Researcher: My target is RNA pyrophosphohydrolase from a Gammaproteobacteria bacterium, possibly just one domain of it: MKLENKEDYRPNVAIIIVNKAGKILWCRRKDGYGWQFPQGGLDKDESPIDAIYRETQEEVGLEKEDIRIIKESEEWFDYKVPKNRIPKYFRFRNSKFIGQTQKWFLAEILCDDSNINLNASSPVEFDKWVWANYWHPIYGGVEFKKKTYRKVLISFLPYYHSCLKELYS

The starting design is a 69-residue minibinder: MDLRLRENEDGDTFTFEYEGVSVTLSESDLGIFLNYFTEMVISQKDQVKVVADYEIRRVGDEILLRRIR

Predicted complex (target, then binder):
């Protein structure tokens, strides 16, 4: 099998937002394709940190002051998108699109749940959210993302634990 | 770090390491285990939970892991 070109993976950012009960923000896509973390593509020349603040505000309505970044992943995590799940724009214009490459962020929420607003921008990405158990995305995520979720949740676990231990020390 | 989680080579189990003790669990048992572990950090109350062959116990400020089978 030949090696894929990294340019065939679109840069993306994603965030795990943790509350004081150790739960993570888990969101249902409005398009019917399941549950996921908030995520989105980078704009041209946008840094990962700027992208995640923008996407978090756009998708779940949380501002910079509403969250504290605990950890940015050192690696980019790749996943392939099944052909029937590739956005139509890419299918018609860019036959080389294979999947996404993602930087991940772990953050704590600093505000009340009332600040979470799924209608903060248009078009709306999510129509429901819940606080889920940390390990839940392994079971609840779409199949082609589960391997990435596993790697990220394993990698972030020490930082997740340290954050909670400091809050309750 | 006094805490580490890794996926084992068998692809079916995970090893959780905490303060010199290792616990090996299936993927589904790991989810339950991590929930209990987090609850013990947050609640700060003495309690005992069992997952698979392992006991998780909070005694004062310590969380203790041991194999019971």
């Amino acid at each position: 099998m030949k090696l894929e070109n990294k340019e065939d993976y679109r840069p993306n950012v994603a965030i795990i937002i943790v509350n004081k009960a150790g739960k993570i923000l888990w969101c249902r896509r409005k398009d019917g394709y399941g549950w996921q973390f908030p995520q989105g593509g980078l704009d041209k020349d946008e840094s990962p940190i700027d992208a995640i603040y923008r996407e978090t505000q756009e998708e779940v309505g949380l501002e910079k002051e509403d969250i504290r970044i605990i950890k940015e992943s050192e690696e980019w995590f790749d996943y392939k998108v099944p052909k029937n799940r590739i956005p139509k724009y890419f299918r018609f214009r860019n036959s080389k699109f294979i999947g996404q490459t993602q930087k991940w962020f772990l953050a704590e929420i600093l505000c009340d749940d009332s600040n979470i607003n799924l209608n903060a921008s248009s078009p709306v990405e999510f129509d429901k959210w819940v606080w889920a158990n940390y390990w839940h995305p392994i079971y609840g995520g779409v199949e082609f993302k589960k391997k990435t979720y596993r790697k990220v949740l394993i990698s972030f676990l020490p930082y997740y634990h340290s954050c909670l231990k400091e809050l309750y020390s | 770090m006094d805490l580490r989680l890794r996926e084992n080579e068998d692809g079916d189990t995970f090893t959780f390491e905490y303060e010199g003790v290792s616990v090996t669990l299936s993927e589904s048992d790991l989810g339950i285990f991590l929930n209990y572990f987090t609850e013990m950090v947050i609640s700060q109350k003495d309690q005992v939970k069992v997952v698979a062959d392992y006991e998780i116990r909070r005694v004062g400020d310590e969380i203790l892991l041991r194999r019971i089978r």

How does it sit?

Modeller: Every structure and binding effect here is a computational prediction, with no measurement behind it. The binder lays two strands and a helix against a largely helical surface. From the strands, Leu3, Leu5, Phe14 and Phe16 cover a patch including target Trp135, Ile154 and Leu157. Along the binder's helix, Leu30 and Leu34 meet target Trp135, Phe37 meets target His161, and Ile42 reaches target Ala21 and Tyr168. Binder Glu7 and Glu27 both form salt bridges with target Arg150.

Researcher: I'm tempted to drop I42M from the panel. Would that mean missing a better binder?

Modeller: No, drop it; predicted binding declines sharply. Binder Ile42 rests against target Ala21 and Tyr168, but the mutant cannot be placed reliably, so its contacts are unknown. A long, flexible methionine may suit this spot less than a compact, branched side chain.

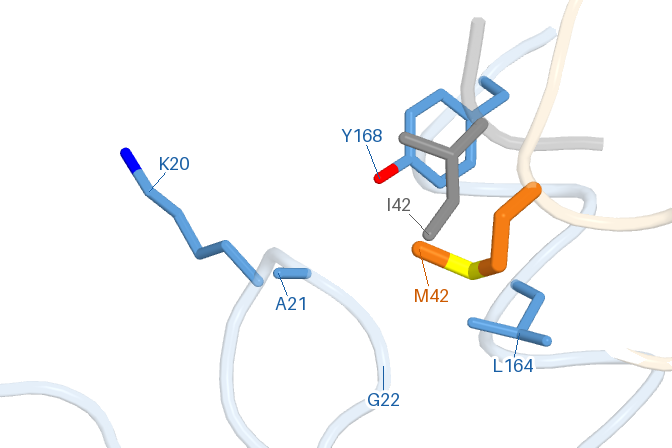
I42M near target Lys20, Ala21, Gly22, Leu164 and Tyr168, with the old side chain gray, the new one orange and target residues blue. The close-ups each come from a single predicted structure, whose polar contacts are dashed; the description keeps to bonds found in a majority of the models.

Researcher: Does F37L undermine what the incumbent, our best design so far, already does well?

Modeller: Yes, it badly undermines predicted binding. Binder Phe37 lies against target His161, whereas leucine finds no lasting partner. The binder shifts, and its Leu3 loses target Leu157 and His161. I infer that the aromatic ring helps hold the helix in position.

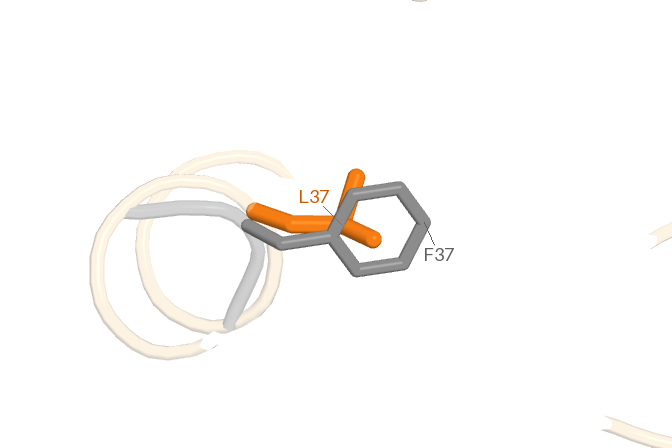
F37L, with the old binder laid onto the new pose and no target residue near enough to draw.

Researcher: Would I42V strengthen how the binder grips the target?

Modeller: Yes, it strengthens predicted binding, and this mutant becomes the incumbent. Valine keeps the contacts with target Ala21 and Tyr168, while binder Glu27 gains a backbone hydrogen bond to target Trp135. Losing one carbon while staying branched and nonpolar may let the helix settle more comfortably.

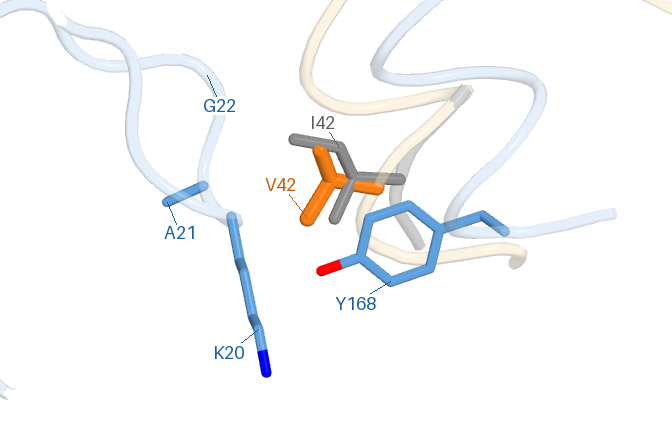
I42V beside target Lys20, Ala21, Gly22 and Tyr168.

Researcher: I'm planning to introduce N35D. What happens to binding?

Modeller: Predicted binding stays put, so the mutation is not carried forward. In the incumbent's helix, Asn35 only grazes target Lys23 and Asn133. Aspartate sits against that Asn133 and hydrogen-bonds to it, but binder Glu27 loses its backbone bond to target Trp135. The gain and loss may cancel.

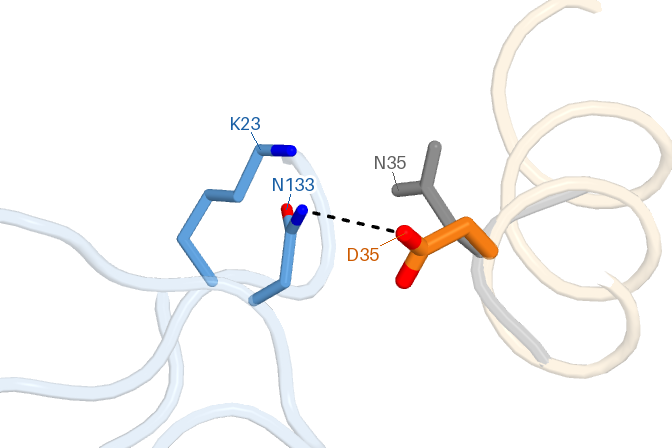
N35D with target Lys23 and Asn133.

Researcher: Would I miss a better binder by leaving out S28A?

Modeller: No, it is predicted to bind about the same, and the incumbent stays. Serine and alanine at this helix position both just brush target Tyr139, suggesting that the hydroxyl contributes little.

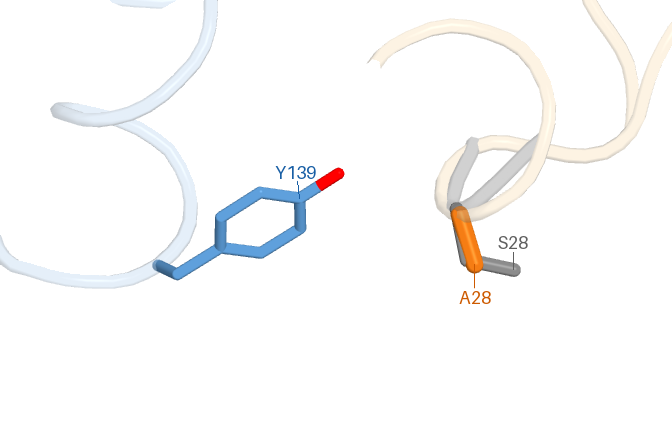
S28A next to target Tyr139.

Researcher: Does F16Y undermine the incumbent's hold?

Modeller: Yes, the modelled hold is weaker. Phe16, on the binder's second strand, touches target Leu157. Tyrosine keeps that contact and adds target His161, so the contacts don't explain the decline. One possibility is the cost of partly burying a hydroxyl without a hydrogen-bond partner.

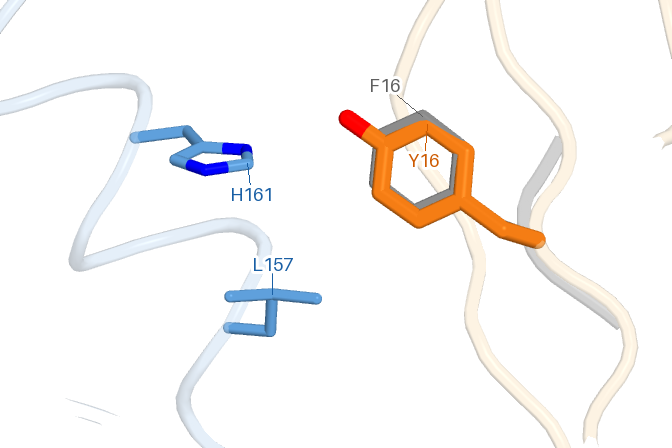
F16Y with target Leu157 and His161.

Researcher: Would L30F tighten the grip?

Modeller: No, it greatly weakens the predicted grip. Leu30 on the binder's helix leans on target Trp135, but phenylalanine makes no consistent target contact. Binder Phe14 also loses target Trp135 and Ile154, and binder Phe16 loses target Leu157. The ring is probably too bulky here, and new contacts elsewhere apparently fail to compensate.

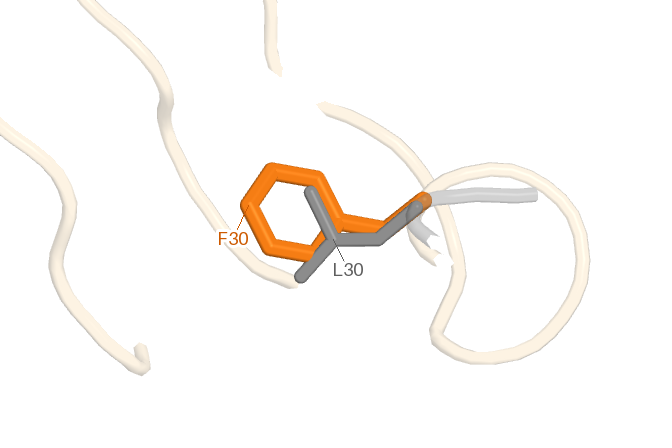
L30F, with the old binder overlaid on the new pose and no target residue within drawing range.

Researcher: Suppose I introduce L3F. What happens to binding?

Modeller: Computed binding decreases steeply. Leu3, on the binder's first strand, nestles against target Leu157, Pro158 and His161. Phenylalanine meets target Trp135 and Leu157 in a shifted pose, while binder Leu5 loses both. The larger side chain seems to displace its neighbours from the hydrophobic patch.

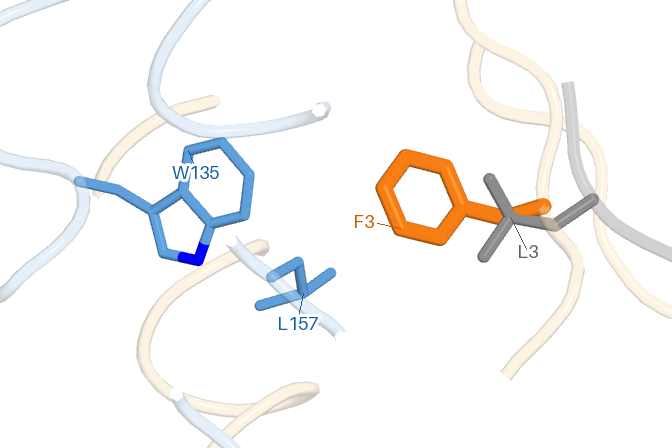
L3F with target Trp135 and Leu157, the old binder laid onto the new pose.

Researcher: I'm tempted to skip F37L now that the binder carries Val42. Would I miss an improvement?

Modeller: No, skip it; predicted binding again falls far. Leucine gives up the ring's contact with target His161, the pose moves, and binder Leu5 loses target Trp135 as before. Valine further along the helix doesn't appear to lessen the need for that ring.

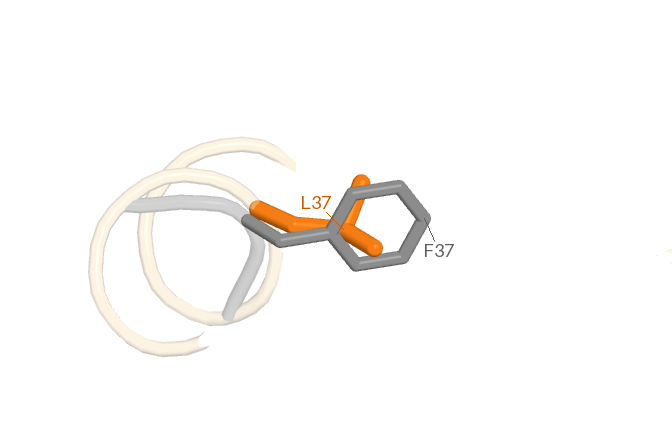
F37L, with the old binder superimposed on the new pose and no target residue close enough to show.

Researcher: Does F14Y compromise what the incumbent does well?

Modeller: Yes, severely, in the prediction. Phe14, on the binder's second strand, contacts target Trp135, Arg150 and Ile154. Tyrosine keeps only the arginine, adding a hydrogen bond to it, and binder Glu27 loses its backbone bond to target Trp135. The new polar bond looks like poor payment for the lost hydrophobic packing.

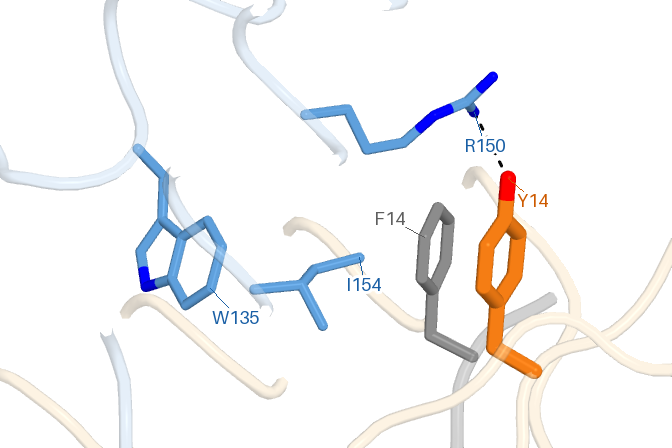
F14Y among target Trp135, Arg150 and Ile154.

Researcher: Would E27A give a firmer grip?

Modeller: No, the grip is expected to be far weaker. Glu27 on the binder's helix pairs with target Arg150, touches target Ile138 and makes backbone hydrogen bonds to target Trp135 and Tyr139. The mutant has no dependable pose to inspect, but alanine lacks both the charge and the reach, so it probably removes an anchor.

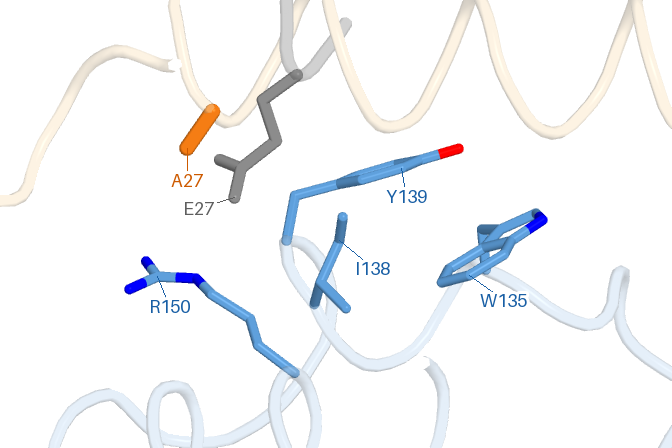
E27A with target Trp135, Ile138, Tyr139 and Arg150.

Researcher: I'm planning to try L3D. How does binding respond?

Modeller: Predicted binding drops heavily. Aspartate holds none of leucine's contacts with target Leu157, Pro158 and His161. The binder moves, and its Leu5 and Phe14 come away from target Trp135. A charged group is costly to take out of water, which likely makes it a poor match for this largely nonpolar spot.

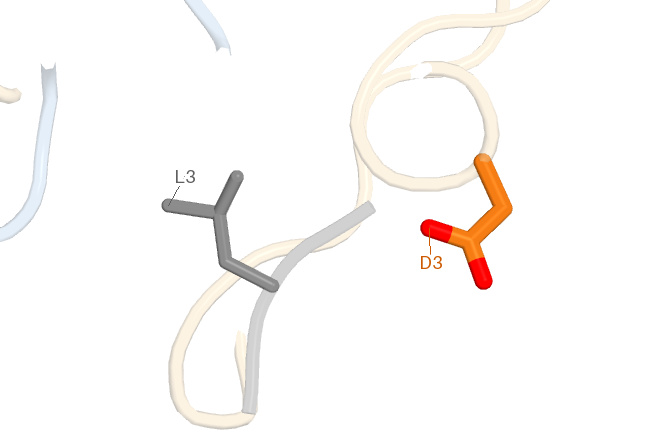
L3D, with the old binder placed on the new pose and no target residue near enough to appear.

Researcher: If I drop E7Q, am I passing up a better binder?

Modeller: No, drop it; modelled binding is much worse. Glu7, on the binder's first strand, forms a salt bridge with target Arg150, which glutamine hardly reaches. Binder Phe14 and Glu27 also lose their contacts with target Trp135. Since glutamine is similar in size but neutral, the charge seems to be what matters.

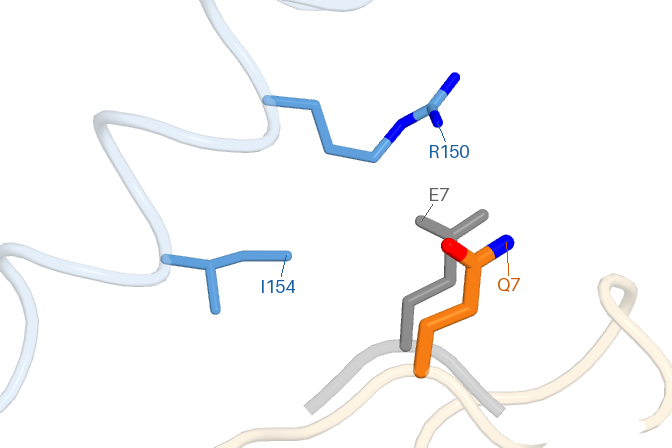
E7Q near target Arg150 and Ile154.

Researcher: Does Y18M undermine the incumbent?

Modeller: Yes, it is predicted to fare far worse. Tyr18, on the binder's second strand, only skims target His161, and the mutant has no trustworthy placement. So slight a contact doesn't explain the loss; the ring may instead support the binder's own fold.

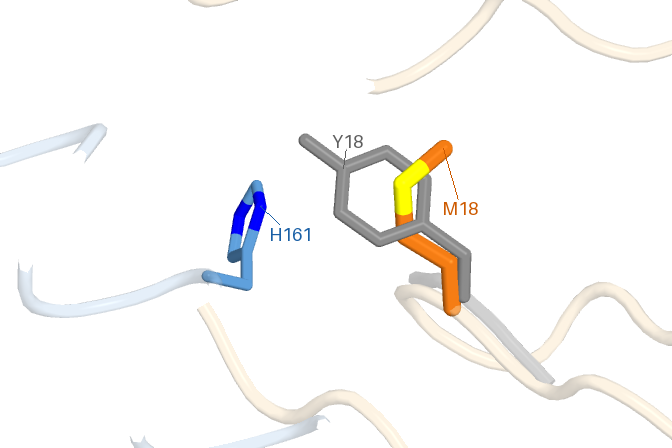
Y18M beside target His161, with the mutant laid onto the earlier design's pose.

Researcher: Would L34I strengthen the binder's hold?

Modeller: Yes, it strengthens the predicted hold, and it joins I42V in the incumbent. Isoleucine keeps leucine's contacts with target Trp135 and Leu157 and adds target Tyr134. Binder Glu27 trades its backbone bond to target Trp135 for packing against it. Branching nearer the backbone may fit this stretch of helix better to the aromatic surface.

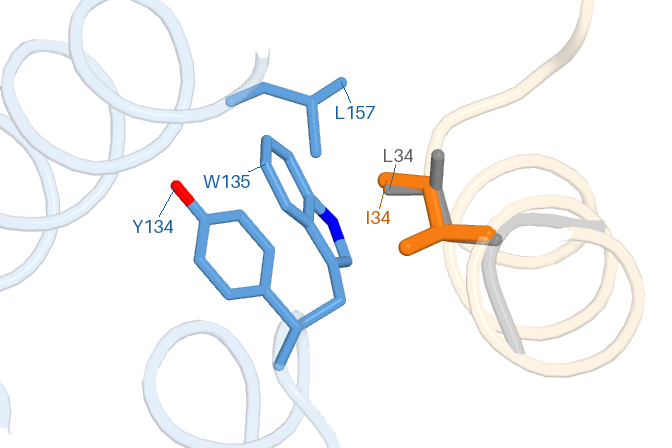
L34I with target Tyr134, Trp135 and Leu157.

Researcher: I'm planning to introduce V42S. What happens to binding?

Modeller: Predicted binding decreases greatly. Like valine, serine touches target Ala21 and Tyr168, and it adds a hydrogen bond to that alanine's backbone. Further away, though, binder Glu27 loses its packing with target Trp135 and Ile138, and binder Ile34 loses target Leu157. A small polar residue here may seat the whole helix differently.

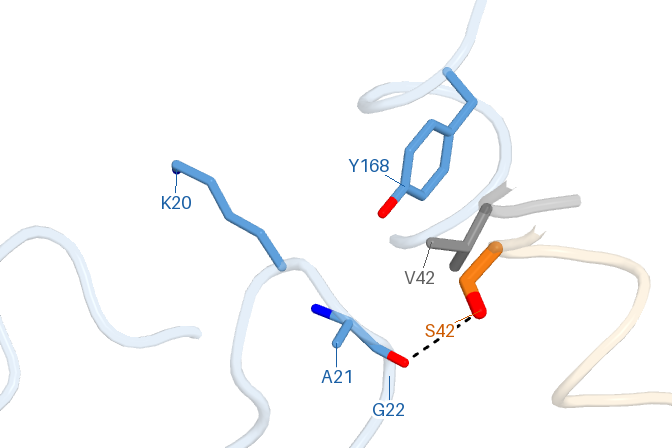
V42S beside target Lys20, Ala21, Gly22 and Tyr168.

Researcher: Which design comes out best overall?

Modeller: The one carrying I42V and L34I. It is predicted to bind better than the start, and its interface is modelled with confidence. Its sequence is: MDLRLRENEDGDTFTFEYEGVSVTLSESDLGIFINYFTEMVVSQKDQVKVVADYEIRRVGDEILLRRIR

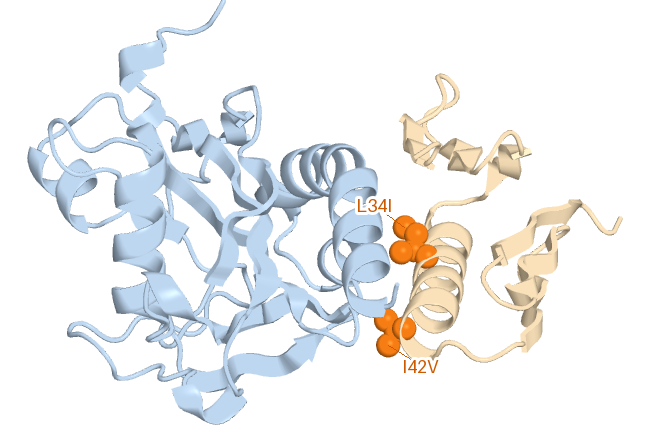
The whole final complex, with the target pale blue, the binder pale orange and the I42V and L34I side chains as orange spheres.

Researcher: So what does this target want from a binder?

Modeller: The predictions favor closely fitted nonpolar side chains over target Trp135, Ile154 and Leu157, supplied by binder Leu3, Leu5, Phe14, Phe16, Leu30 and Ile34. They also favor negative charges at binder positions 7 and 27 facing target Arg150, phenylalanine at 37 against target His161, and a compact, branched valine at 42 against target Ala21 and Tyr168. Binder Tyr18 is worth keeping despite its slight contact, while positions 28 and 35 each tolerate the one mutation tried.

On the binder, the predictions argue against larger rings at 3 and 30, aspartate at 3, added hydroxyls at 14 and 16, leucine at 37, methionine or serine at 42, and neutralizing either glutamate. A new hydrogen bond is not expected to help when it costs packing on the central hydrophobic patch.